A nanobody against a bacteriocin immunity protein from Lactobacillaceae

Target sequence: MTTSIQSIQVILAKMQAALDDPAVADRPELTHLLQQQRGRLNSGDYGTELRHLQGLLSRYALTHAFDVPSSVQRLNVELIRQLRGFDVLLATQR

Starting nanobody, numbered sequentially along the chain: QVQLQESGGGLVQAGGSLRLSCAASGRIPRLDDMGWFRQAPGKEREFVAAVILLQGDTYNADSVKGRFTISRDNAKNTVSLQMNSLKPEDTAVYYCAAISVDEEKGSYLAYWGQGTQVTVSS

Predicted starting complex, target first:
């Protein structure tokens, strides 16, 4: 049974959309980050790699005064949405 | 709209410590990140430290690693920056920043404080 929270396929699609974005192509740090993390997400520890990717993208945004391509913002918003769902489930398990 | 209020700045001798605080008030959306930036006279604003409020992870700039610690108080939408072993090079206006997300647009919403002066004398 697939969980109702999220699937890796949504994240991988948004990562590919970001890699296809010309605005990202002009930013090698983002391109290298996304390529490396795509490989890690396929390795199977979804929760850990999801949090890691979210942290890297938020750090990029913070260190660039939030000047971030729209495709990367959409990716990070979806990461946050999935992680918020995870935290709600943990809180309700108490 | 969110208002960010910094406090705790001031004058301190080199080697000393300060604790900055940033509280969010007003019409508070769900915040996702909070952090600190600084700007010295004649220099560009630089990242200092941040916390991802959703999962608690923190990040520090290399220049302050091991000396500054960011922490949060979840009950009050407050983050603090403990600054130890202060150097004259840390003299700057320190700004609190926060991010929320617009899930429908898939975009960031960023908020900035007014800044608080930190001066480290030799």
């Amino acid at each position: 049974m697939t969980t109702s929270i999220q699937s890796i396929q949504v994240i991988l699609a948004k990562m590919q959309a970001a890699l296809d974005d010309p605005a990202v192509a002009d930013r090698p740090e983002l391109t290298h980050l996304l390529q490396q993390q795509r490989g890690r997400l396929n390795s199977g520890d979804y929760g850990t790699e999801l949090r890691h990717l979210q942290g890297l993208l938020s750090r990029y945004a913070l260190t660039h005064a939030f000047d971030v391509p729209s495709s990367v913002q959409r990716l990070n918003v979806e990461l946050i949405r999935q992680l918020r769902g995870f935290d709600v489930l943990l809180a309700t398990q108490r | 709209q969110v208002q960010l209020q910094e406090s705790g700045g001031g004058l301190v001798q080199a080697g000393g410590s300060l604790r900055l605080s940033c509280a969010a008030s007003g019409r508070i959306p769900r915040l996702d990140d909070m952090g600190w930036f600084r700007q010295a006279p004649g220099k560009e604003r630089e990242f200092v430290a941040a916390v991802i409020l959703l999962q608690g992870d923190t990040y520090n700039a290399d220049s302050v690693k091991g000396r500054f610690t960011i922490s949060r108080d979840n009950a009050k939408n407050t983050v603090s920056l403990q600054m130890n072993s202060l150097k004259p090079e840390d003299t700057a206006v320190y700004y609190c920043a926060a991010i929320s997300v617009d899930e429908e647009k898939g975009s960031y919403l960023a908020y900035w404080g007014q800044g608080t002066q930190v001066t480290v004398s030799s």

All structures here were computed rather than measured, so every effect on binding is a prediction.

The Asp32→Leu/Asp33→Glu design was set against the starting nanobody, and its predicted binding was far inferior. In CDR1, Asp32 had packed on target Ile80 and formed a salt bridge with target Arg84; leucine kept only the packing. Glu33 gained a hydrogen bond to target Ser58 and contact with target Leu62, but several contacts faded elsewhere. Removing the acid may have left the binder's Arg30 facing Arg84 with less charge compensation, although the two mutations were not separated. Neither was kept.

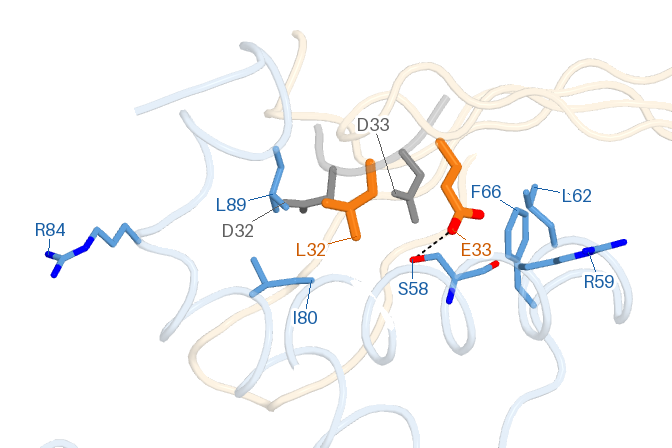
Asp32→Leu/Asp33→Glu near target Ser58, Leu62, Ile80 and Arg84, with old side chains gray, new ones orange and target residues blue. Only one of the repeated predictions is pictured each time, with dashes for its possible hydrogen bonds; the text follows the consensus of the predictions, so the two can differ.

As for Ala110→Pro, the binder was predicted to bind better, and this design became the current lead. Both alanine and proline at this CDR3 position packed on Phe66, in a loop of the target. With no new partner to explain the gain, proline may have fitted the aromatic ring more closely or steadied CDR3 by restricting its backbone.

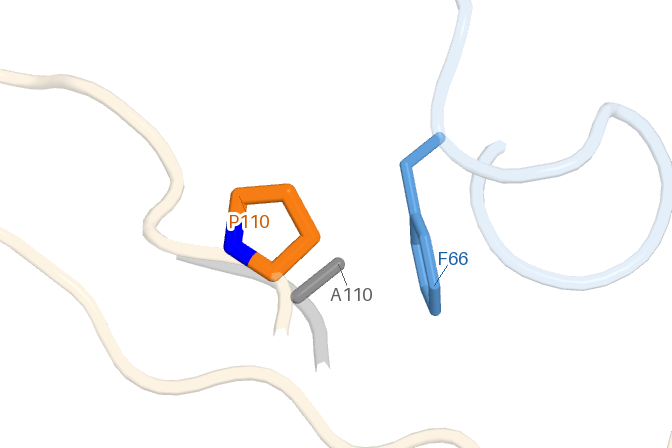
Ala110→Pro beside target Phe66.

Asp102→Lys/Tyr108→Gln was evaluated next, and the predicted effect on binding was strongly unfavorable. In CDR3, Asp102 had only grazed target Val77, and lysine found no lasting partner. Tyr108 had packed on target Ala61, Val68, Gln73 and Asn76 and hydrogen-bonded to the latter two. Glutamine retained just the backbone hydrogen bond to Gln73. A polar amide may have suited this partly nonpolar patch poorly, or the charge reversal at 102 may have been costly. Both mutations were dropped.

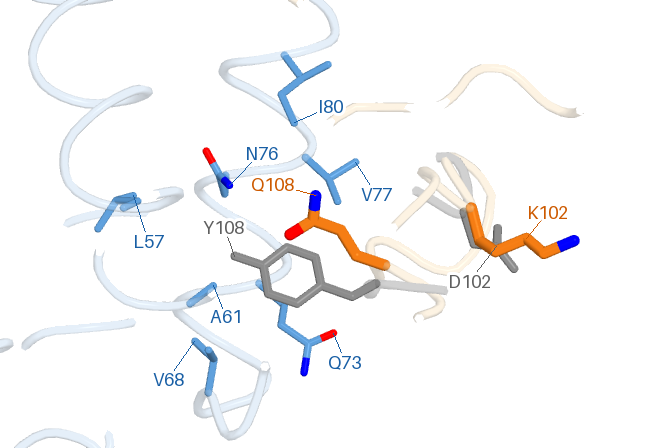
Asp102→Lys/Tyr108→Gln with target Ala61, Val68, Gln73, Asn76 and Val77.

Compared with the current lead, Ser107→Trp/Pro110→Phe was far weaker in modelled binding and was discarded. Tryptophan, like serine, merely brushed target Gln73 and Val77, while Phe110 packed on target Phe66 as proline had. The binder's Gly106 lost its backbone hydrogen bond to target Arg74. The two large rings thus found no new partners, and their bulk or the removal of proline may have disturbed CDR3.

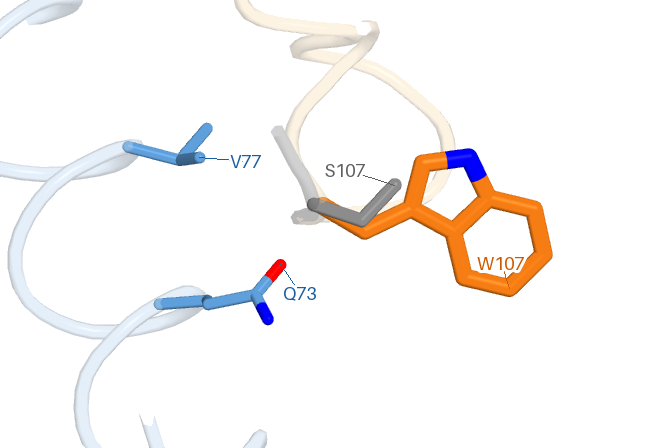
Ser107→Trp beside target Gln73 and Val77.

With Gly106→Gln/Tyr108→Thr, the binder was expected to bind worse, and the current lead stood. Gln106 lay against target Arg74 but lacked the backbone hydrogen bond that glycine had made there. Thr108 held only the backbone bond to target Gln73, and the binder's Glu103 lost its salt bridge with target Arg84. A small polar residue at 108 or the loss of glycine's conformational freedom could have been responsible.

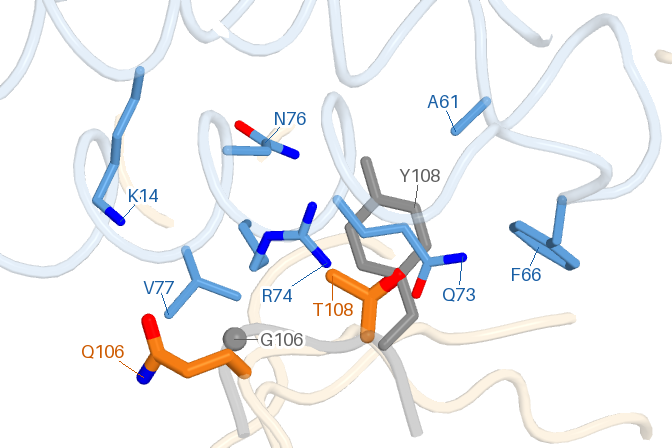
Gly106→Gln/Tyr108→Thr with target Ala61, Phe66, Gln73, Arg74 and Asn76.

The predicted effect of Arg30→Asn/Asp32→Ile was favorable, and both CDR1 mutations joined the current lead. Arg30 had held a positive charge close to target Arg84. Neutral asparagine kept the packing there and added a hydrogen bond. Ile32 still packed on target Ile80 but gave up the salt bridge with Arg84, and framework Phe37 gained contact with target Leu62 and Phe66. The acid at 32 may have become dispensable once the repelling arginine was gone, which would fit the earlier result with Leu32, though neither mutation was tested alone.

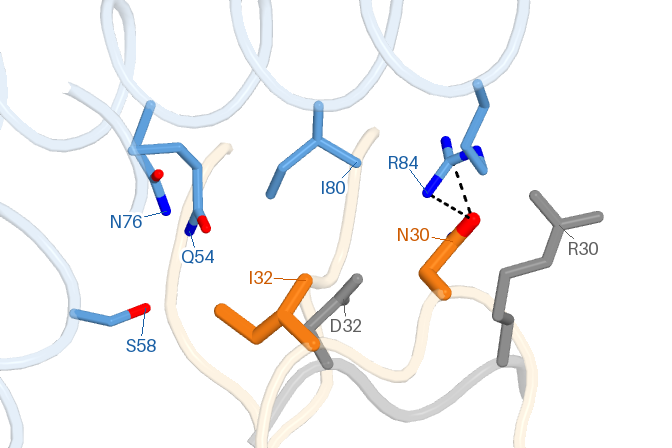
Arg30→Asn/Asp32→Ile near target Ile80 and Arg84.

Set against this new lead, Ile99→Tyr showed inferior computed binding and was not retained. The CDR3 isoleucine had packed on target Phe66. Tyrosine did so too and added hydrogen bonds to target Ser58 and Asn76, but the binder's Phe37 lost touch with Phe66 and other contacts shifted. The larger ring may have crowded its neighbors in this design, at a cost the new hydrogen bonds did not repay.

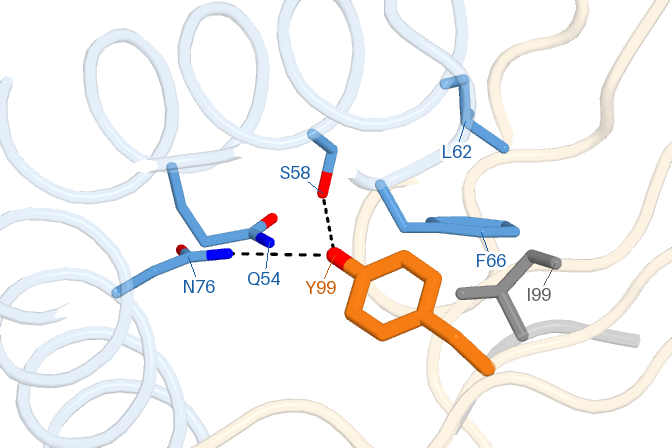
Ile99→Tyr among target Ser58, Phe66 and Asn76.

As for Asn30→Trp/Ser107→Asn, predicted binding fell, and both mutations were left behind. Trp30 packed on target Arg84 without the hydrogen bond that asparagine had supplied. Position 107 stayed at the margin, with only faint contact to target Gln73 and Val77. The missing bond to Arg84 was a plausible cause, although contacts in the binder's CDR2 also rearranged.

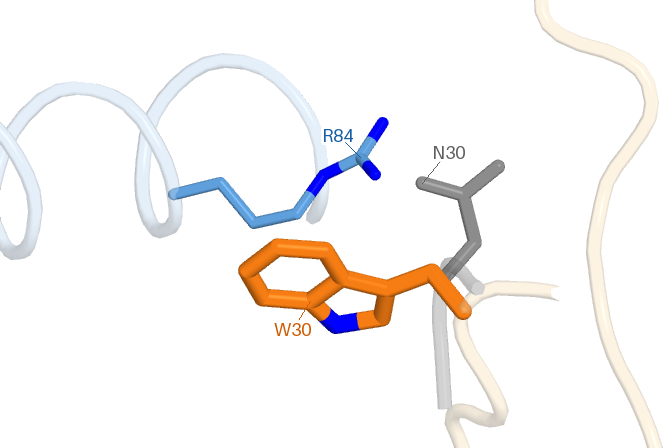
Asn30→Trp beside target Arg84.

Pro29→Ser/Tyr108→Leu was judged unfavorable for modelled binding, so the current lead was unchanged. Pro29 in CDR1 had made no steady contact, and serine only just reached target Arg84. Leu108 kept the packing and backbone hydrogen bond with target Gln73 but lost tyrosine's contacts with target Ala61, Phe66 and Val68. This design alone could not distinguish the effect of the smaller side chain from that of a possibly looser CDR1.

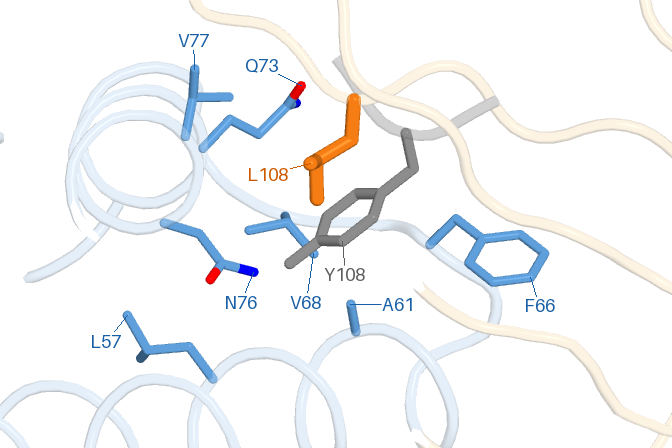
Tyr108→Leu with target Ala61, Phe66, Val68 and Gln73.

The Tyr59→Trp design was inferior to the current lead in predicted binding and was set aside. In CDR2, tyrosine and tryptophan both packed on target Arg59 and Thr63, so the larger ring gained no partner. The binder's Gln55 lost a hydrogen bond to target His52, but the contacts gave no clear explanation for the decline.

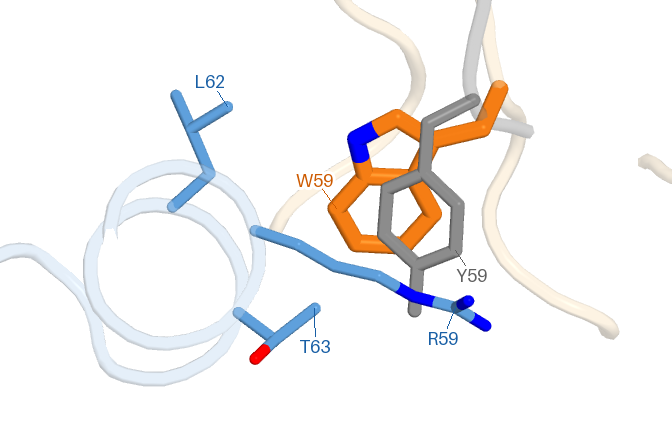
Tyr59→Trp against target Arg59, Leu62 and Thr63.

With Tyr108→Leu alone, the binder was expected to bind about as well as before, and tyrosine stayed. Leucine preserved the backbone hydrogen bond to target Gln73 while losing the ring's packing on that residue and on target Ala61, Phe66 and Val68. Those contacts evidently mattered less than their extent suggested. The earlier decline with Pro29→Ser/Tyr108→Leu therefore pointed toward Ser29, or toward the combination.

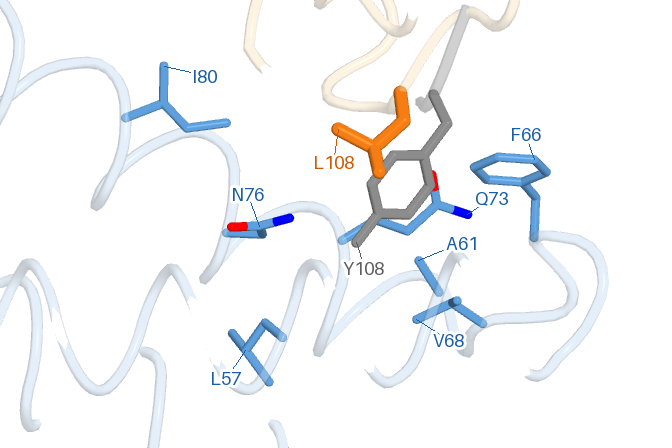
Tyr108→Leu near target Ala61, Phe66, Val68 and Gln73.

Ser107→Val/Tyr108→Leu was rated neutral for predicted binding and was not adopted. Valine packed on target Gln73, which serine had scarcely reached, and Leu108 again kept only its backbone hydrogen bond to that residue. Since leucine alone had also been neutral, the added contact from valine seemed to bring little in this setting.

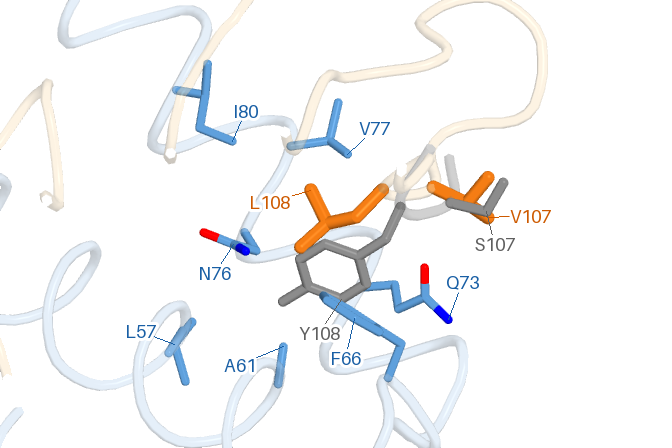
Ser107→Val/Tyr108→Leu with target Ala61, Phe66, Gln73 and Val77.

Measured against the current lead only by computation, like the others, Ile52→Leu/Ser107→Val showed superior predicted binding and replaced it. In CDR2, Ile52 had packed on target Arg59, whereas leucine lay lightly against target Gly55, Ser58, Arg59 and Leu62. Val107 made only marginal contact with target Gln73. Meanwhile, the binder's Gln55 exchanged its hydrogen bond to target His52 for bonds to target Gln54 and the backbone of target Arg51. Leucine's different branching may have let CDR2 settle better on this helix. However, similar Gln55 contacts had appeared in weaker designs, and Leu52 was never tested alone, so the source of the gain remained uncertain.

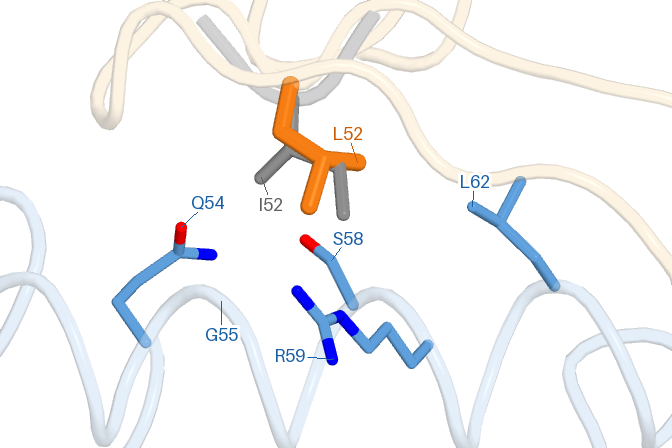
Ile52→Leu facing target Gly55, Ser58, Arg59 and Leu62.

When Pro29→Ser/Tyr108→Leu was made in this new lead, modelled binding stayed about the same, and neither mutation was kept. Ser29 again brushed target Arg84. Leu108 lost tyrosine's packing and its hydrogen bonds to target Gln73 and Asn76, while the binder's Val101 and Glu103 gained contact with target Val77 and Arg81, respectively. Those gains may have offset the losses. The pair's earlier penalty thus seemed to depend on the surrounding sequence.

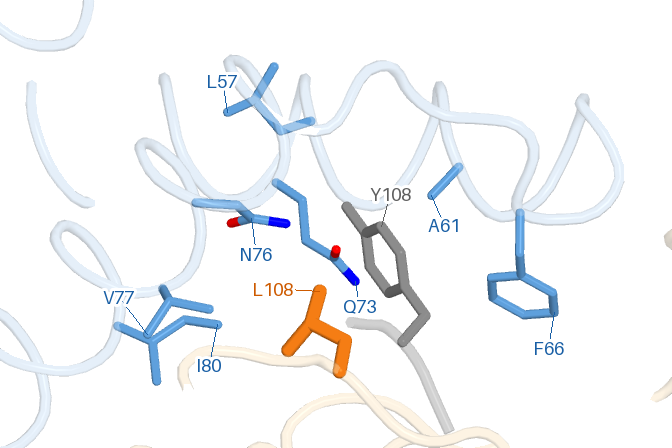
Tyr108→Leu with target Ala61, Phe66, Gln73, Asn76 and Val77.

Tyr108→Leu by itself was evaluated in the same lead, and the prediction was neutral, leaving tyrosine in place. Leucine only skimmed target Ala61, Gln73, Asn76 and Ile80, and the binder's Val101 again packed on target Val77. Even the backbone hydrogen bond to Gln73 was lost without evident cost, suggesting that CDR3 could rest on this surface in more than one way.

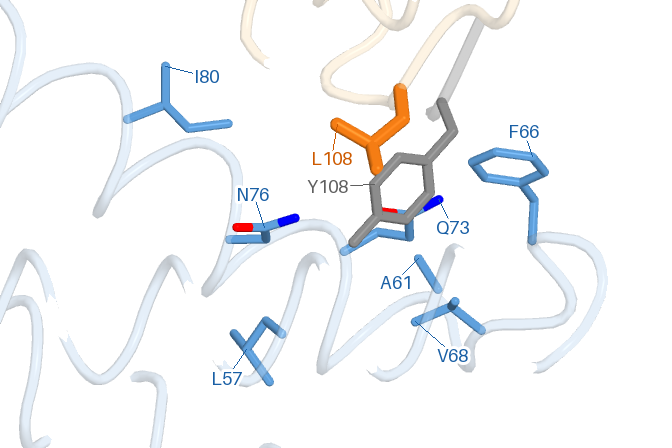
Tyr108→Leu near target Ala61, Gln73, Asn76 and Ile80.

The Ile99→Tyr/Tyr108→Leu design was indistinguishable from the current lead in computed binding and was not carried forward. Tyr99 packed on target Phe66 and also on target Ala61, which Tyr108 had covered. Leu108 kept the backbone bond to target Gln73 and packed on target Asn76, Val77 and Ile80. Tyrosine at 99 had been unfavorable beside Tyr108, so a smaller neighbor may have made room for it, though the lead had also changed in between.

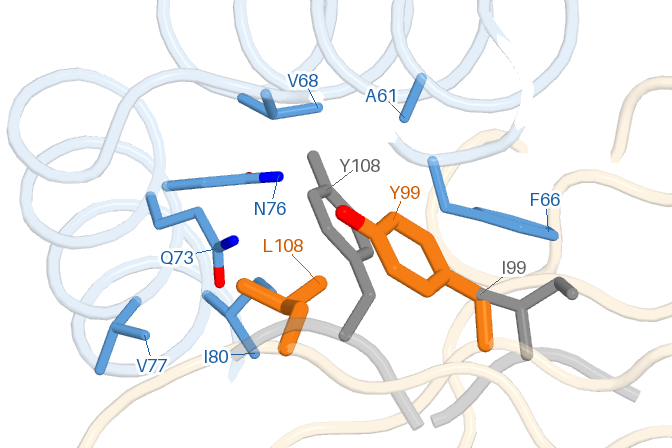
Ile99→Tyr/Tyr108→Leu among target Ala61, Phe66, Asn76, Val77 and Ile80.

As for Pro29→Ser/Glu103→Phe, the binder was predicted to bind worse, and the current lead was retained. Ser29 made a backbone hydrogen bond to target Arg84, where proline had had no steady contact. In CDR3, Phe103 packed on target Val77, Ile80, Arg81 and Arg84 and made a backbone hydrogen bond to Arg81, but glutamate's salt bridge with Arg84 was gone. Broader packing probably could not replace that charge pairing, although Ser29 may have shared the cost.

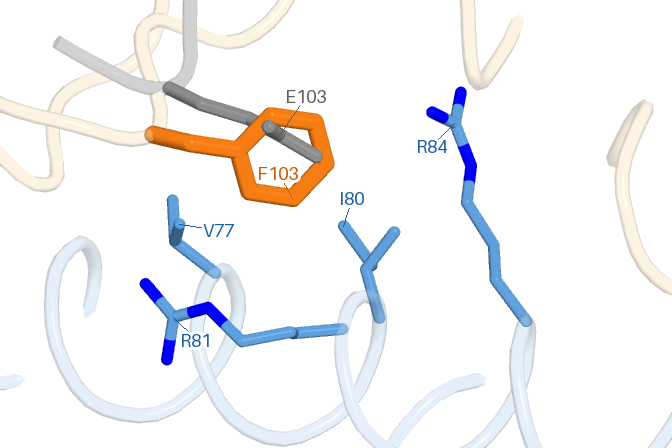
Glu103→Phe against target Val77, Ile80, Arg81 and Arg84.

The best design overall carried Arg30→Asn/Asp32→Ile/Ile52→Leu/Ser107→Val/Ala110→Pro. Its interface was modelled with confidence, and its predicted binding was far better than that of the starting nanobody.

Final sequence: QVQLQESGGGLVQAGGSLRLSCAASGRIPNLIDMGWFRQAPGKEREFVAAVLLLQGDTYNADSVKGRFTISRDNAKNTVSLQMNSLKPEDTAVYYCAAISVDEEKGVYLPYWGQGTQVTVSS

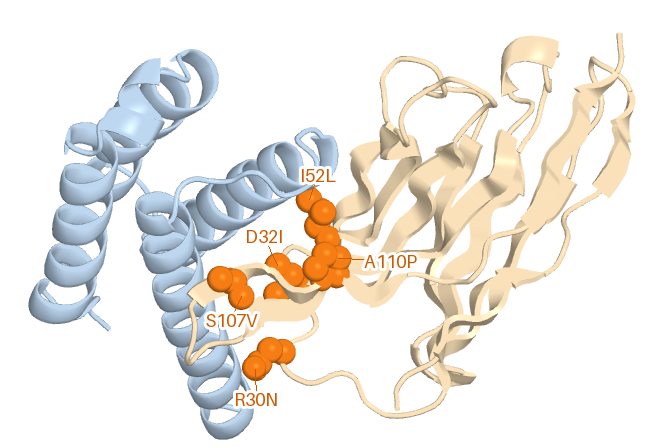
The final complex, with the target pale blue, the binder pale orange and the side chains that differ from the start shown as orange spheres.

The predictions favored a nonpolar cluster around target Phe66 and Leu62, supplied by the binder's Phe37, Phe47, Ile99, Pro110 and Trp112, with proline at 110 the only mutation that helped when tested alone. At target Arg84 they favored an acid at binder position 103 and a neutral hydrogen-bonding residue at 30, with Ile32 and Val101 covering target Ile80. In CDR2, the preferred design had Leu52, Gln55 hydrogen-bonded to target Arg51 and Gln54, and Tyr59 lying on target Arg59 and Thr63. Binder position 108 accepted tyrosine or leucine, whereas designs with glutamine or threonine there, each alongside another mutation, fared worse.

The predictions argued against a positive charge facing target Arg84 and against trading its polar partners for packing alone. Larger aromatic rings at binder positions 30, 59, 99, 103, 107 and 110 appeared in no improved design, even when they added contacts.